Edits to a minibinder against a Planctomycetota cyclic nucleotide-binding protein

The target was a cyclic nucleotide-binding domain-containing protein from a Planctomycetota bacterium.

Target sequence: MLDLDSLRQKMLFLGLSDGQLQQVASIARTRTFRQGETIVQREQLDDTLYVIERGSAELRVPDDEGSEQVVSVFEKGSYVDEGYAGDFFGEFSLVGLEAWSGSVISREKTVLLELKRDDLYELFSRDVDLQIGMILNIARVLSRRLRLRNRQT

Starting binder sequence: DDDDDDDILARLLRVVARLRELLVDIMARFRRGGNDSDFRRTIEMVERVMGILDDILDEARKRFGKG

The predicted pose of the binder on its target:
Amino acid sequence: MLDLDSLRQKMLFLGLSDGQLQQVASIARTRTFRQGETIVQREQLDDTLYVIERGSAELRVPDDEGSEQVVSVFEKGSYVDEGYAGDFFGEFSLVGLEAWSGSVISREKTVLLELKRDDLYELFSRDVDLQIGMILNIARVLSRRLRLRNRQT
Amino acid sequence: DDDDDDDILARLLRVVARLRELLVDIMARFRRGGNDSDFRRTIEMVERVMGILDDILDEARKRFGKG
Repeated sequence: MLDLDSLRQKMLFLGLSDGQLQQVASIARTRTFRQGETIVQREQLDDTLYVIERGSAELRVPDDEGSEQVVSVFEKGSYVDEGYAGDFFGEFSLVGLEAWSGSVISREKTVLLELKRDDLYELFSRDVDLQIGMILNIARVLSRRLRLRNRQT
Repeated sequence: DDDDDDDILARLLRVVARLRELLVDIMARFRRGGNDSDFRRTIEMVERVMGILDDILDEARKRFGKG
């Protein structure tokens, strides 16, 4: 059973009311992964937004020589900072059914919340303030991720 | 390495464009159905979030437009 205090602390859900958090909890599925387990495989078609409930994961992308490079780390309670992308991934699922450009690997025992695109859109149709709030939270994270990339020379 | 950065930025832009579409849809819905004081507050919030998305697009243009 998801704890509302834990949900309230997630970057994706900042500022949501208790009622809105309950609606999110009603569509979330929990999955547990062991250290080193693949959460999402490169080129997997996917419609899921993932939130780190506990633990951490990393996005790996092969370089030109086929060696996998860690390009982002996601972890509970992480701020967006150099090398760290916050506590959610897979927001690309809002675009549609899309293939992943890299694999997401569990760095330690990790618990994820899974939010399916269609369930999110149904929730949005019932609560426009929830929709606006989640879009704001996603936008803030994307803005920070982009700004960190633009500091690279 | 540069190709990986371009792909990540392109995917980010598609997400931002999708989020923008969702906000435009909200504004269209409220034009048809909004009728109280919360209407103005909601539109103001949407406009603020649109501004953030536009800033993201402008920042990404700087990255893609360098050449």

All structures and changes in binding described here were computed, and none was measured.

The first variant, L22I, was a better predicted binder than the starting design. The start could not be placed reliably on the target, whereas the variant could, with I22 in the binder's first helix resting against target I135. The branched side chain may have suited this nonpolar surface, though there was no earlier interface to compare. L22I became the reference.

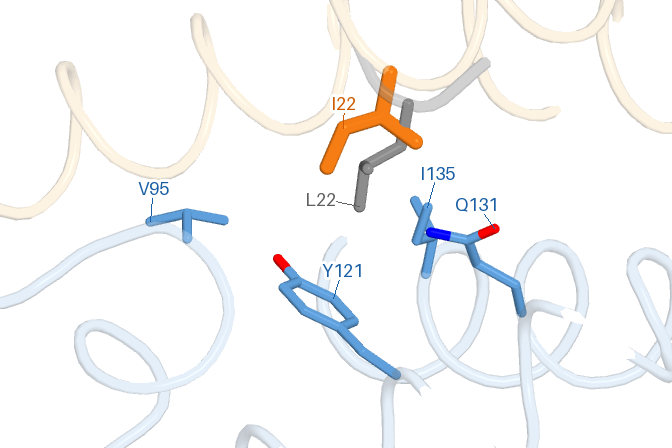
L22I beside target V95, Y121, Q131 and I135, with the old side chain in gray, the new one in orange and target residues in blue. In every panel, a dashed line is a polar contact in that particular model; the discussion ignores those that don't recur across predictions.

The same swap one residue along, L23I, gave a poorer predicted binder. Binder L23 had lain against target I135, and with isoleucine there the complex became uncertain. Branching close to the backbone may have spoiled the fit. The reference kept L23.

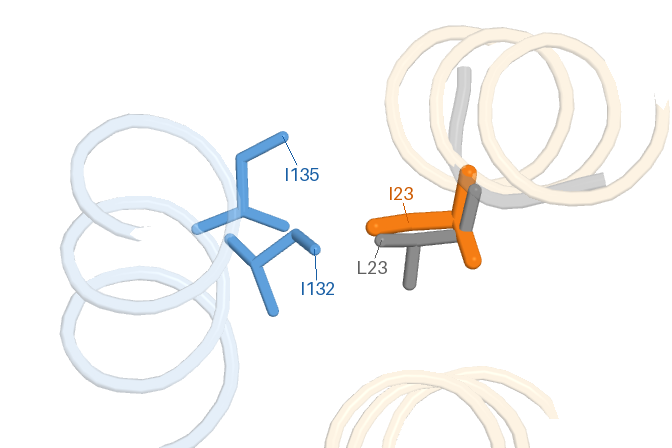
L23I with target I132 and I135.

D4I, near the start of the first helix, was predicted to be strongly advantageous. The aspartate had touched target V61 while sitting near the negatively charged D64. Isoleucine kept the V61 contact and added target D63 and Q69, so the gain probably came from removing repulsion and improving packing. Elsewhere, binder I22 lost its contact with target I135, and binder R48 came near the like-charged target R140. L22I/D4I became the reference.

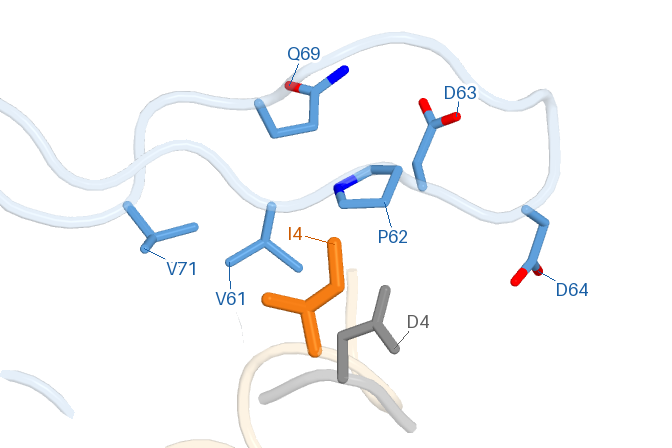
D4I with target V61, P62, D63, D64, Q69 and V71.

In the second helix, I56Y was predicted to be severely damaging. Binder I56 had nestled against target L142 and S143, and the tyrosine variant had no dependable placement. The large ring was probably a poor fit for a site that suited a compact hydrophobic group. The edit was dropped.

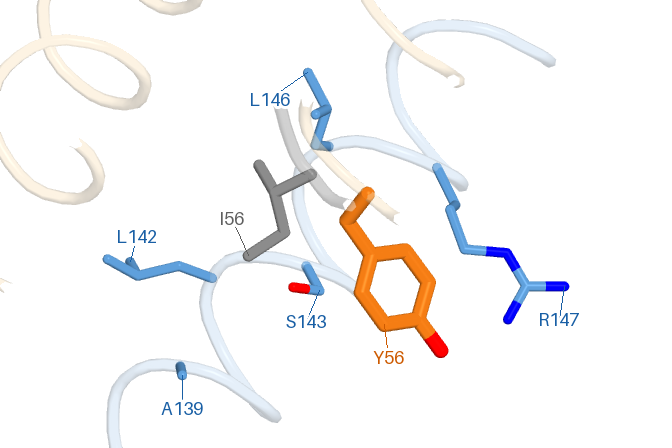
I56Y with target A139, L142, S143, L146 and R147.

L9Y made a poorer predicted binder. Leucine in the first helix had leaned on target R149, whereas tyrosine met L146 and N150 instead, and binder R63 lost its hydrogen bond to target T153. The new contacts apparently did not make up for the old ones, and L9 stayed.

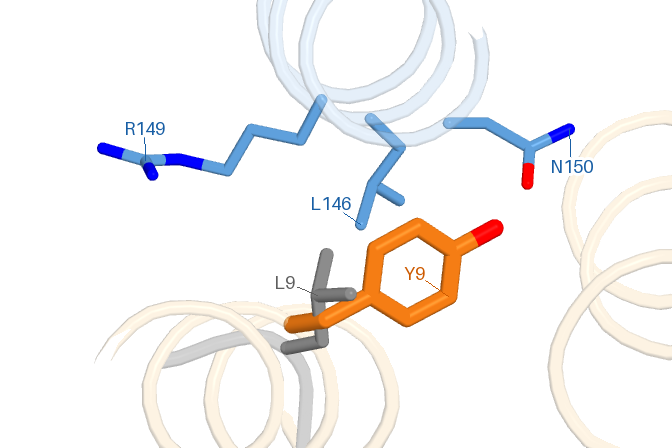
L9Y with target L146, R149 and N150.

The charge reversal R11D was predicted to be tolerated, with no clear change. In the first helix, arginine had formed a salt bridge with target E98, hydrogen-bonded to the A99 backbone and touched S101. Aspartate instead contacted target F92 and hydrogen-bonded to the side chain and backbone of S101. Binder R18 took up a salt bridge with E98, which may have compensated. The reference kept R11.

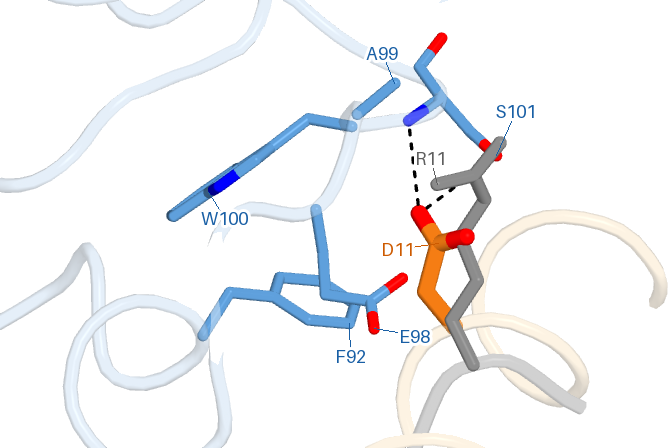
R11D with target F92, E98, A99, W100 and S101.

V46T left predicted binding about level. Valine in the second helix had sat against target I132, which the more polar threonine only grazed. Binder R63 also traded its hold on target T153 for a hydrogen bond to the R149 backbone. The I132 contact seemed able to loosen at little cost, but the edit was not kept.

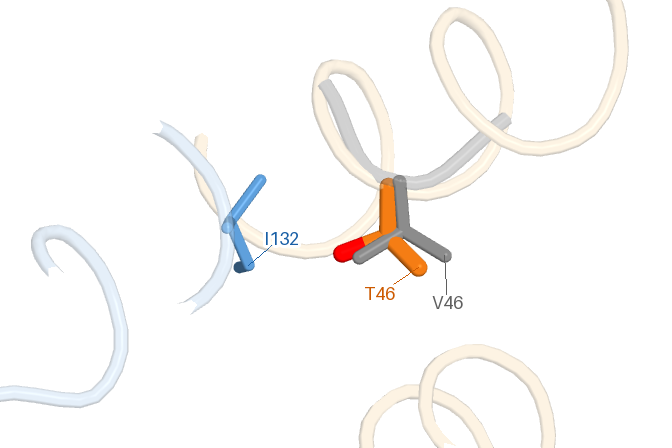
V46T with target I132.

R63A, late in the second helix, was predicted to be neutral. Arginine had touched and hydrogen-bonded to target N150 and T153, while alanine only brushed N150. Polar contacts at an interface's edge compete with water, which may explain why these were dispensable. The reference was unchanged.

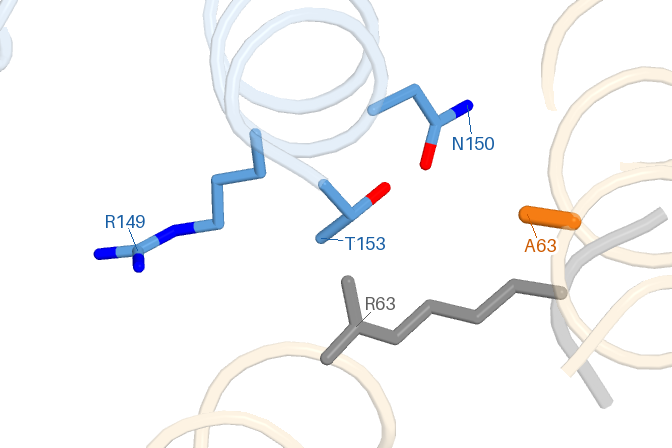
R63A with target R149, N150 and T153.

L19F was predicted to be tolerated, without a gain. Like leucine, phenylalanine in the first helix contacted target V95 and I135, and it also reached I138. However, binder L53, I56 and R63 lost their respective contacts with target A139 and L142 and hydrogen bond to T153. The larger hydrophobic group may have gained locally what the second helix gave up. L19 was retained.

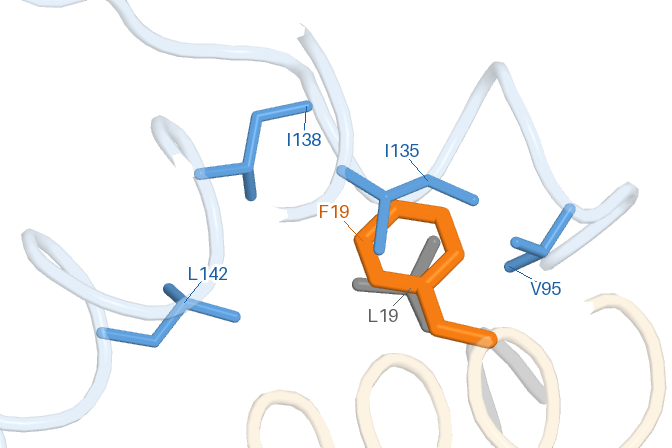
L19F with target V95, I135, I138 and L142.

With R29K, the predicted binding hardly moved. Arginine in the first helix had only skimmed target V128, and lysine made no lasting contact. A charge-preserving swap at the margin probably had little to disturb, and it was not adopted.

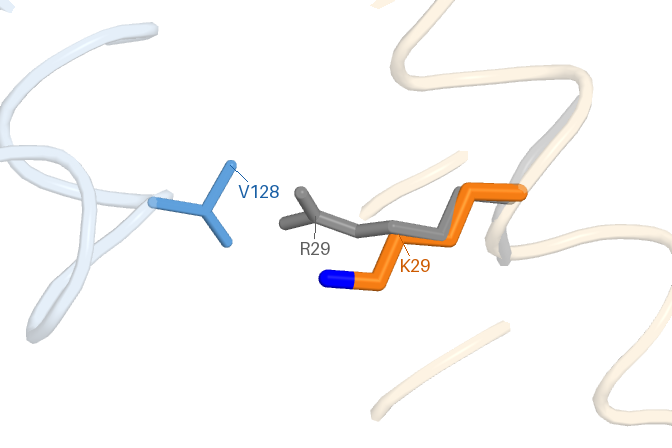
R29K with target V128.

D7Q was predicted to make no real difference. Aspartate in the first helix had been in faint contact with target S101, and glutamine found no consistent partner. Binder R11 also stopped resting on S101. Removing this negative charge brought no evident benefit, perhaps because it lay at the fringe of the interface. D7 stayed.

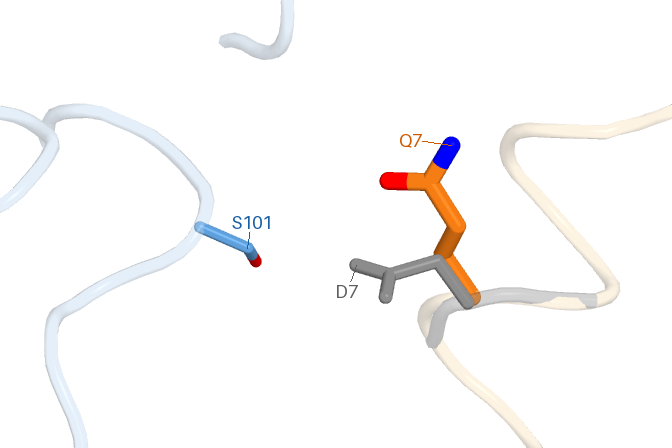
D7Q with target S101.

L19K was a far poorer predicted binder. Binder L19 had lain against target V95 and I135, and with lysine the binder could no longer be positioned with confidence. Since phenylalanine had been accepted here, the likely problem was burying a charge among nonpolar side chains. The edit was discarded.

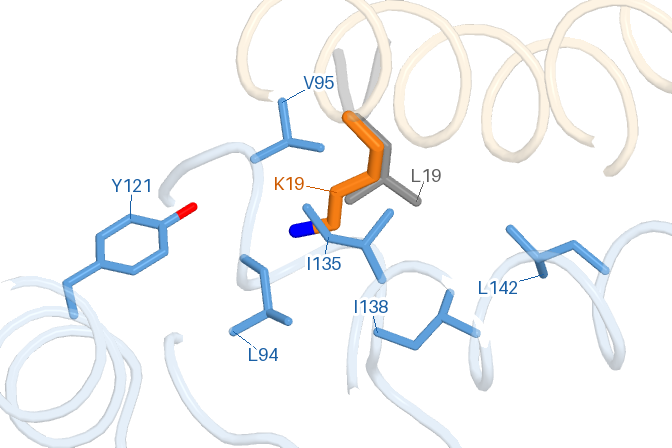
L19K with target L94, V95, Y121, I135, I138 and L142.

I56N was predicted to be highly damaging. Asparagine hydrogen-bonded to target S143 and touched S143 and L146, but lacked isoleucine's contact with L142. In the binder, L12 shifted from target L142 to R145, L13 and V16 picked up L146 and L142 respectively, and E59 lost its contact with L146 and hydrogen bond to N150. Taken with I56Y, this suggested that the site needed a nonpolar side chain of the right size, for which a hydrogen bond was no substitute. I56 remained.

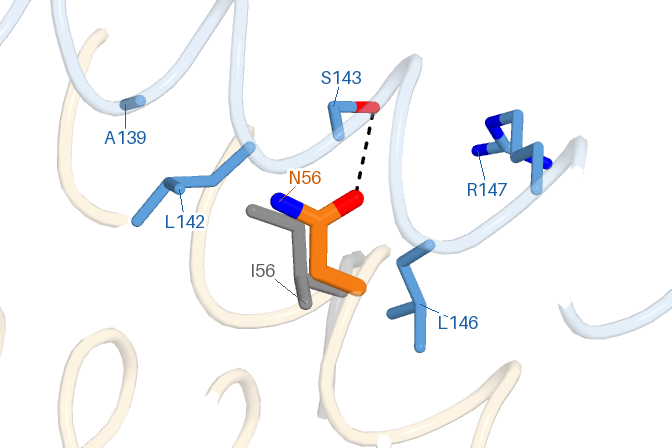
I56N with target A139, L142, S143, L146 and R147.

V15L was predicted to bind about as well as the reference. Leucine in the first helix preserved valine's contacts with target F92, V95 and L142 and added E91, while binder L12 gained target L146. There seemed to be room for a longer hydrophobic group but no reward for it, so V15 was kept.

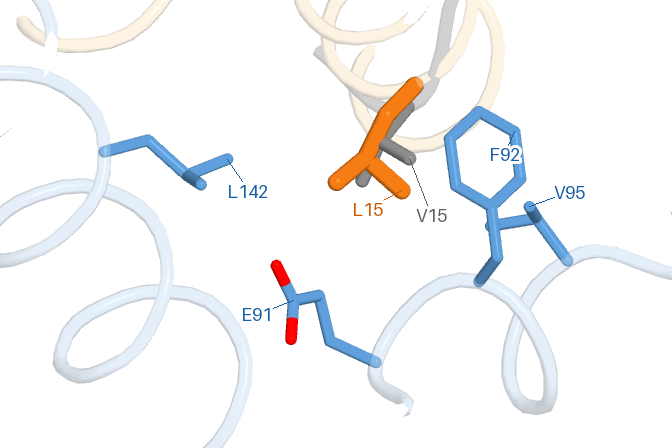
V15L with target E91, F92, V95 and L142.

For A60I, the prediction was essentially unchanged. Alanine in the second helix had scarcely reached target L146, and isoleucine made full contact. Binder L12 also met L146, while binder R63 stopped resting on target T153. The contacts did not explain why the added packing brought no gain. The edit was not carried forward.

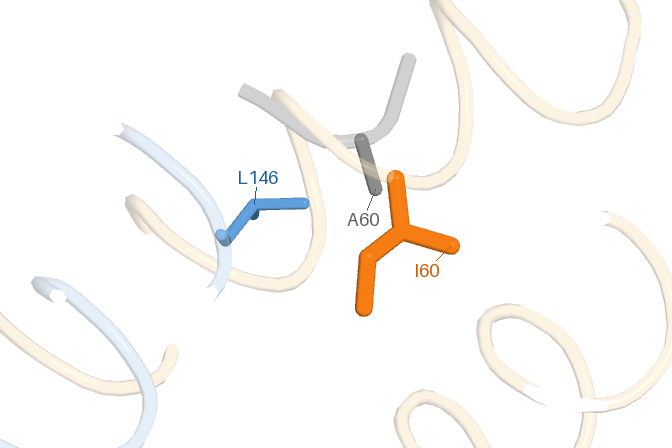
A60I with target L146.

L12Y was predicted to be tolerated but no better. Tyrosine in the first helix kept leucine's contact with target L142 and extended to R145 and L146. Binder I4 and V16 gained target V71 and L142 respectively, but binder I52 lost target A139, I56 lost L142, and E59 lost its hydrogen bond to N150. As with L19F, gains on the first helix may have been offset on the second. L12 stayed.

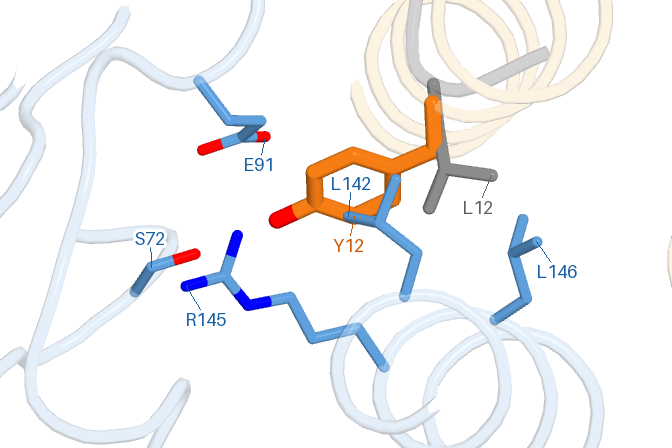
L12Y with target S72, E91, L142, R145 and L146.

The best design overall was L22I/D4I, a far better predicted binder than the start, with a confidently modelled interface.

Final binder sequence: DDDIDDDILARLLRVVARLREILVDIMARFRRGGNDSDFRRTIEMVERVMGILDDILDEARKRFGKG

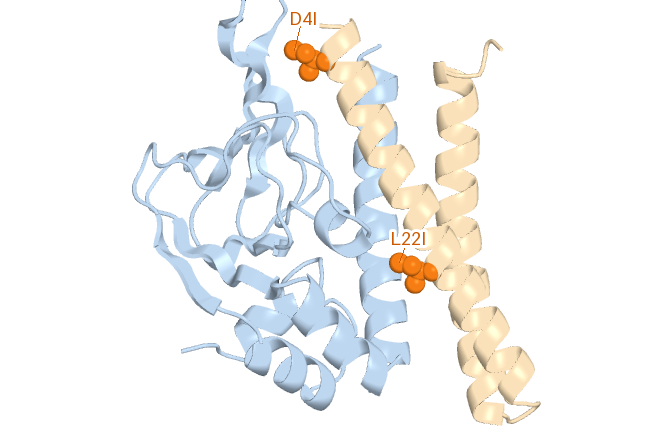
The final complex, with the target in pale blue, the binder in pale orange and the side chains that differ from the start as orange spheres.

For this target, the predictions favored two helices presenting hydrophobic side chains to the surface formed by target F92, V95, I132, I135, A139 and L142. Binder position 56, against target L142 and S143, favored isoleucine over both tyrosine and asparagine. Position 19, against target V95 and I135, accepted leucine or phenylalanine but not lysine. Leucine was preferred to isoleucine at position 23 and to tyrosine at position 9. Isoleucine was favored at position 22, although it had no direct contact in the final model. The large gain came at position 4, where isoleucine replaced a negative charge near target D64 and lay against V61, D63 and Q69.

The predictions were largely indifferent to the edits tried at binder positions 7, 11, 29, 46 and 63, even when a salt bridge or hydrogen bonds were removed. Larger side chains at 12, 15, 19 and 60 added contacts without improving predicted binding. The things to avoid were an acidic residue at position 4, a charge in the hydrophobic patch at 19, and a bulky or polar replacement at 56.